An arginine marks one end of the site, on a strand of the target, a NigD-like C-terminal beta sandwich domain-containing protein from Bacteroidota. The binder is a 65-residue minibinder. All structures and outcomes here are predicted by a model, and none is measured.

Target sequence: MNKKTLPLLLLAVLFTIAYTSCKKADDKPVVRESDSYFPLEIGKYVIYNVDSTIWDDTNCVKIVRRYQMMYRVADTFTDTKGRASYRVDVSIRKKAEDPWLIQSVMYATNTGQELELSYSQLRFVKMIYPISEGRTWLGNAYVNTADPGLTYFNDWNYRYVNVDMPFSNGQVNYENTVTVMQIDNKVNDPETQPRENAIRTYSKEVFAKGVGMVYREYYRWTYDASSKNNTDPNLVDTRCLKGDGVILRAVDHN

Starting binder: MDLEEVIAIIKKVAKLFKDDDLDSLERLIPNGTVEAELTEDGRLKVEIEDDDGDVFYDKNAFDDV

At the start, the binder's third strand lies along the target stretch from C60 to R66, with binder D54 forming a salt bridge to that arginine, R65. From the binder's first helix, L3 and I7 rest against target I63 and N59. Each step edits the reference, meaning the best design so far, and is compared with it.

Step 1. With A61G, the binder is predicted to bind the target less tightly. Binder A61, on the third strand, has no stable target contact, yet the glycine variant cannot be placed reliably. Contacts do not explain this, though glycine's flexibility may loosen the strand. The edit is dropped.

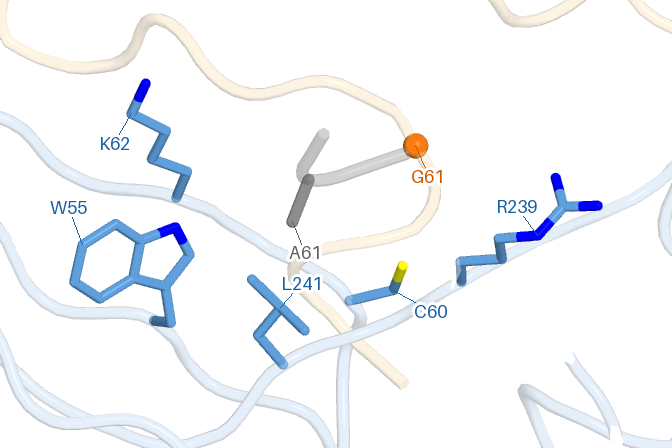
A61G overlaid on the earlier pose near target C60, K62 and R239, with the old side chain gray, the new one orange and target residues blue. The close-ups each come from a single predicted structure, whose polar contacts are dashed; the discussion ignores those that don't recur across predictions.

Step 2. The R43F and A61M variant is modelled as binding less strongly than the reference, and is discarded. Binder R43, on the second strand, forms a salt bridge with target D237 that phenylalanine cannot make, while methionine adds bulk at position 61. No dependable binding arrangement emerges, and either edit could be responsible.

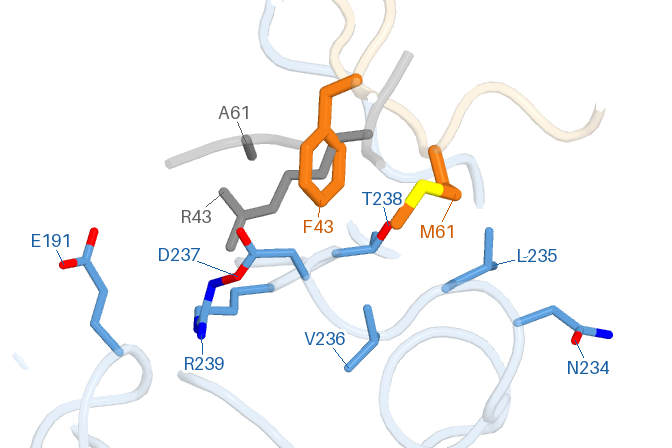
R43F and A61M with target E191 and residues N234 to R239.

Step 3. G42I with D52E is expected to weaken binding. Binder G42, on the second strand, only grazes target V236, and loop residue D52 lies against target K94. The variant's position on the target is uncertain. Isoleucine may not fit where glycine does, or the longer acid may sit poorly. Neither edit stays.

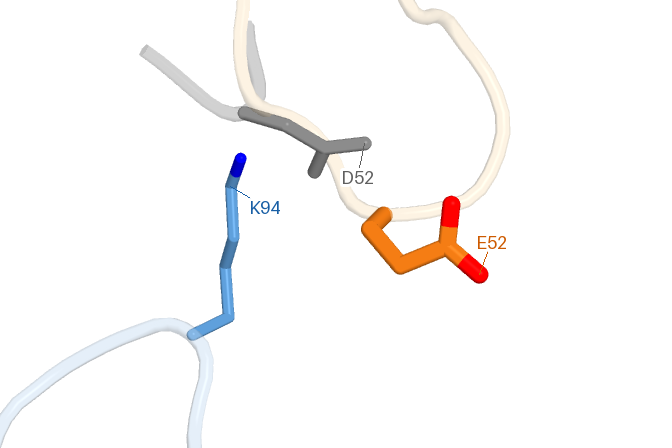
D52E overlaid on the earlier pose beside target K94.

Step 4. With F56N, the computed binding is weaker. Binder F56, on the third strand, presses against target I63, whereas the asparagine variant finds no convincing fit. A small polar amide is probably a poor substitute for a ring covering a hydrophobic side chain. F56 is retained.

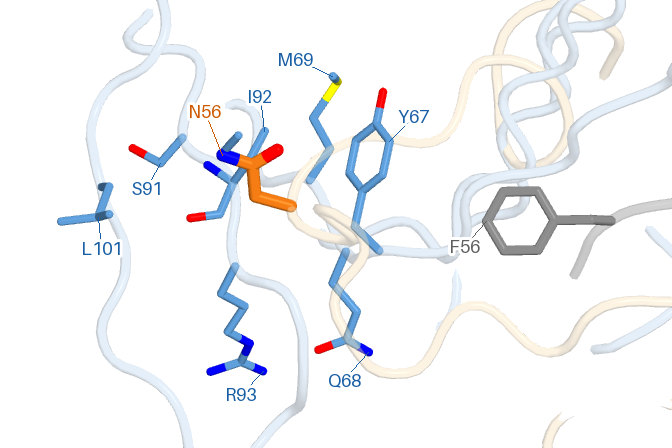
F56N overlaid on the earlier pose, with target residues including Y67, M69 and I92.

Step 5. The V55Y and K59L variant is predicted to bind about as strongly as the reference. Both third-strand positions change partners: 55 moves from target R66 to R65, and 59 from target C60 to V61. Binder M1 also loses its backbone hydrogen bond to R65. Gains and losses may cancel, and the reference stands.

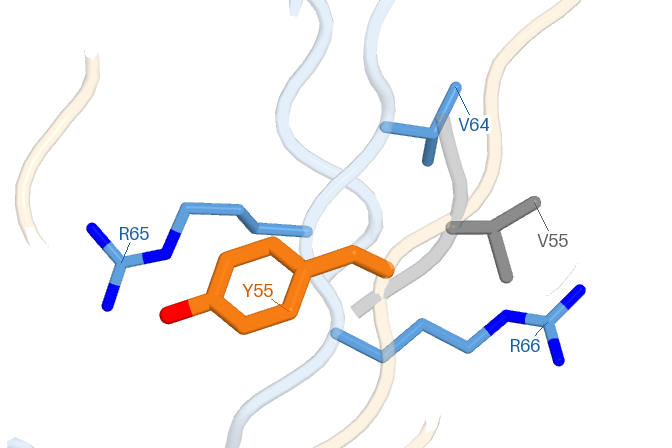
V55Y beside target V64, R65 and R66.

Step 6. D63A is expected to leave binding about as is. Binder D63, in a loop, has no lasting contact, and alanine merely brushes target L235. The charge seems to matter little at this fringe of the interface, and the edit is not kept.

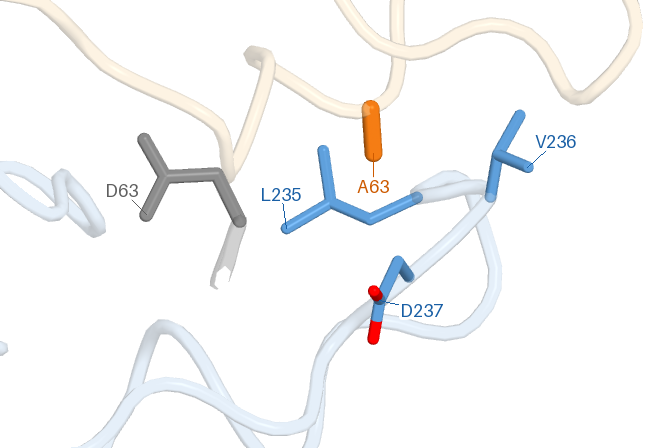
D63A near target L235, V236 and D237, with the old binder overlaid on the new pose.

Step 7. With M1E, the modelled binder holds the target less tightly. Binder M1, in the opening loop, has a backbone hydrogen bond to target R65. An acid might seem suited to that arginine, but the variant has no reliable placement, and the contacts do not show why. M1 stays.

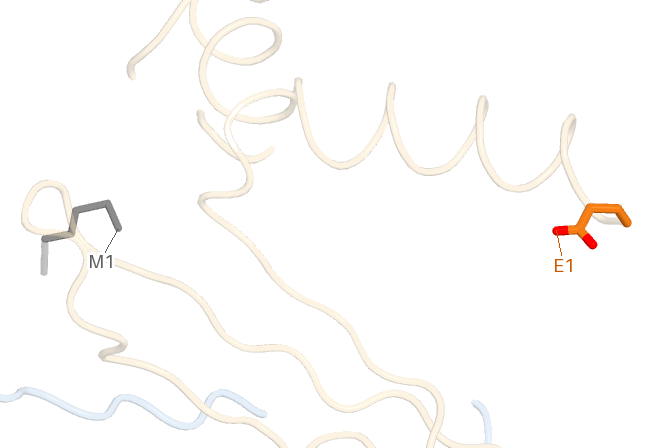
M1E overlaid on the earlier pose, with no target residue near enough to draw.

Step 8. The F62N variant binds less strongly than the reference in the prediction, and is set aside. Binder F62 is a loop residue without a steady target partner, yet asparagine leaves the complex poorly defined. The ring may support the binder's own fold, although the interface contacts offer no explanation.

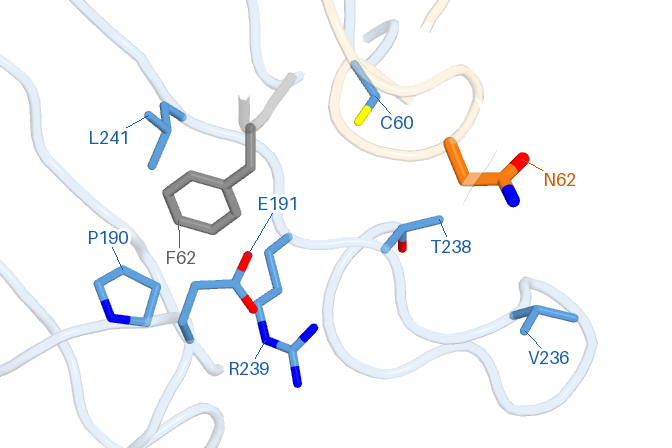
F62N overlaid on the earlier pose, with target residues including C60, P190 and V236.

Step 9. L3F with V55G is expected to weaken binding. Binder L3 lies against target I63 and binder V55 against target R66, and the variant does not settle convincingly on the target. Phenylalanine could crowd the helix contact, while glycine removes a side chain that favors strands. The effects cannot be separated, and both edits are dropped.

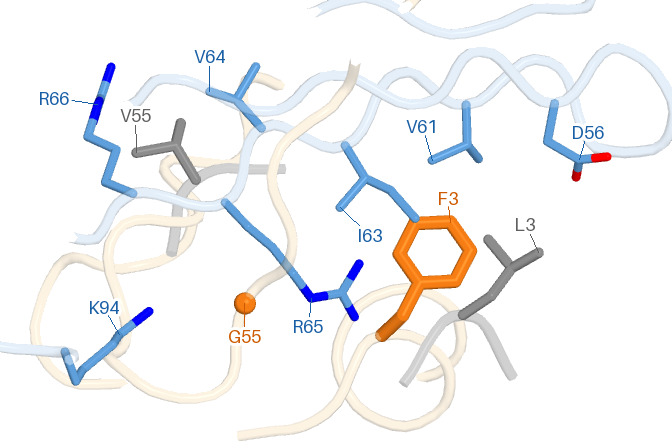
L3F and V55G overlaid on the earlier pose near target V61, I63 and R66.

Step 10. With I7R, the binder is predicted to bind more tightly. Arginine keeps the first helix's packing against target N59 and adds a hydrogen bond to it, which plausibly suits this polar loop residue. The binder also shifts, and its D52 gains a salt bridge with target K95, so the benefit may be indirect. This variant becomes the reference.

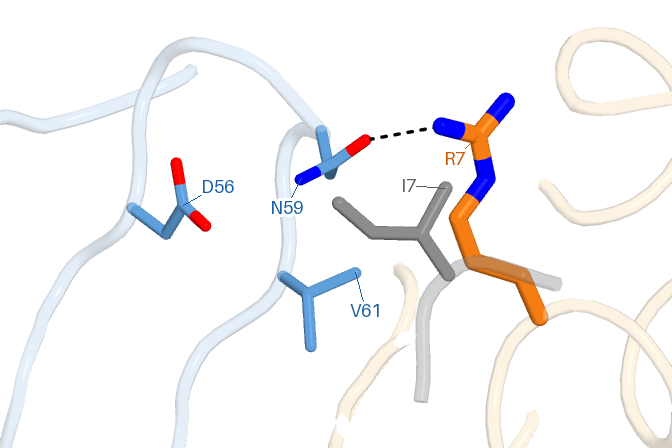
I7R with target D56, N59 and V61.

Step 11. The R7I and Y57F variant is modelled as binding far less strongly than the reference, and is rejected. Isoleucine cannot hydrogen-bond to target N59 as arginine does. Binder Y57, on the third strand, lies against target K62 and pairs with it backbone to backbone, but the variant has no trustworthy placement. It amounts to the starting design plus Y57F, which suggests that the tyrosine hydroxyl matters, though the backbone bond does not explain why.

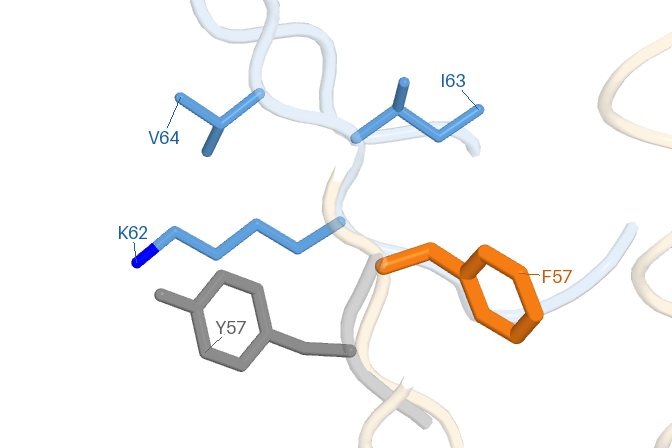
Y57F beside target K62, I63 and V64.

Step 12. D58F is expected to improve binding. Binder D58, on the third strand, hardly reaches target C60, whereas phenylalanine rests on target V61. A hydrophobic ring likely suits this nonpolar patch better than a carboxylate. Elsewhere, binder D41 now meets target L235, and binder R43 contacts target T238 and hydrogen-bonds to the backbone of target D237. D58F is carried forward.

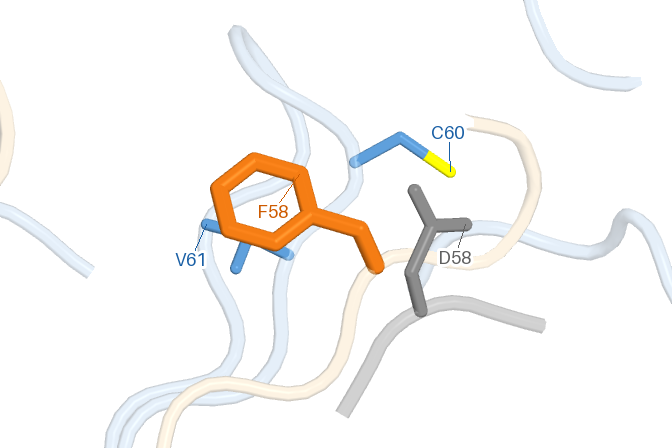
D58F beside target C60 and V61.

Step 13. With D2E and N60K, the computed binding is tighter. Neither original residue has a steady target contact. Now binder E2, in the opening loop, forms a salt bridge with target R65, and binder K60, on the third strand, hydrogen-bonds to target N229. Longer side chains probably supply the reach, but neither edit can be credited alone.

Binder L3 also gains target V61, binder R43 gains target L235, and binder F58 moves from target V61 to C60. Salt bridges from binder K45 and E49 to target D237 and R66 disappear. Both edits join the reference.

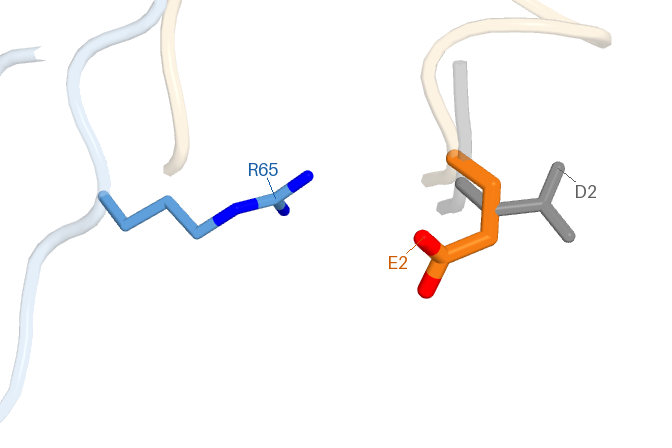
D2E beside target R65.

Step 14. The L3H and Y57L variant is predicted to bind far less strongly than the reference. Binder H3 keeps target I63 but loses V61. Binder L57 keeps the backbone bond and packing with target K62 but loses V64. Binder R7 and F58 also stop packing against target N59 and C60. Thinner hydrophobic cover of the target strand is a likely cause, with each edit's share unknown. Neither is kept.

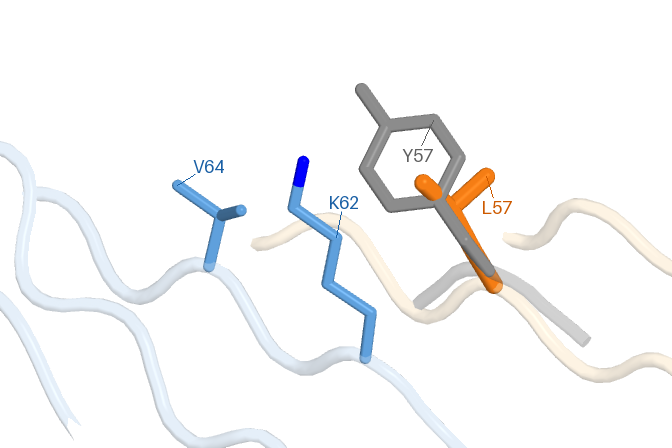
Y57L with target K62 and V64.

Step 15. R7V is expected to improve binding. Valine still sits against target N59 but gives up arginine's hydrogen bond, so that bond appears dispensable here. The contacts do not explain why arginine outdoes isoleucine earlier yet yields to valine now, though the intervening edits may change what fits. R7V is kept.

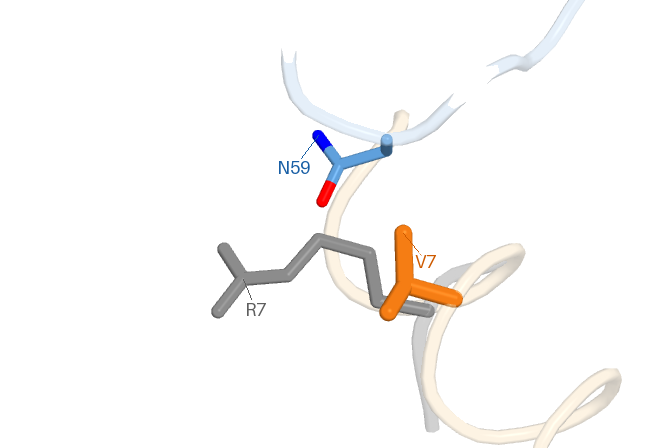
R7V beside target N59.

The best design overall is that of step 15. It carries D2E, I7V, D58F and N60K relative to the start, and is predicted to bind far better, with a confidently modelled interface.

Final binder: MELEEVVAIIKKVAKLFKDDDLDSLERLIPNGTVEAELTEDGRLKVEIEDDDGDVFYFKKAFDDV

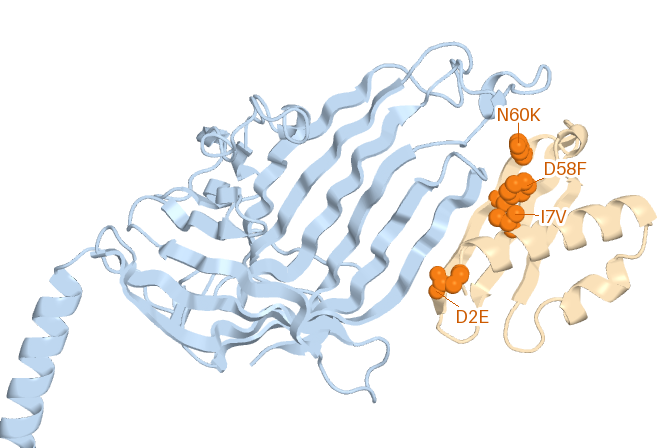
The whole final complex, with the target pale blue, the binder pale orange and side chains that differ from the start as orange spheres.

The predictions favor a binder strand that pairs with the target's, through backbone hydrogen bonds from binder V55 and Y57 to target V64 and K62. Along it they favor aromatic side chains: binder F56 on target I63, Y57 on target K62 and V64, and F58 on target C60. The first helix completes the cover, with leucine at 3 against target D56, V61 and I63, and compact valine at 7 against target N59.

Around this core, the favored design matches charges. Binder E2 and D54 pair with target R65, binder D54 and D52 with target K94 and K95, and binder K59 with target D237. Long basic side chains at binder 60 and 43 hydrogen-bond to target N229 and the backbone of target N234. Binder D64 remains near the like-charged target D232, an untested liability.

The predictions argue against asparagine in place of binder F56 or F62, glycine at 61 and glutamate at 1, even though positions 61 and 62 lack steady target contacts. Replacing binder L3, R43 or Y57 also looks unfavorable, although that evidence comes from paired edits.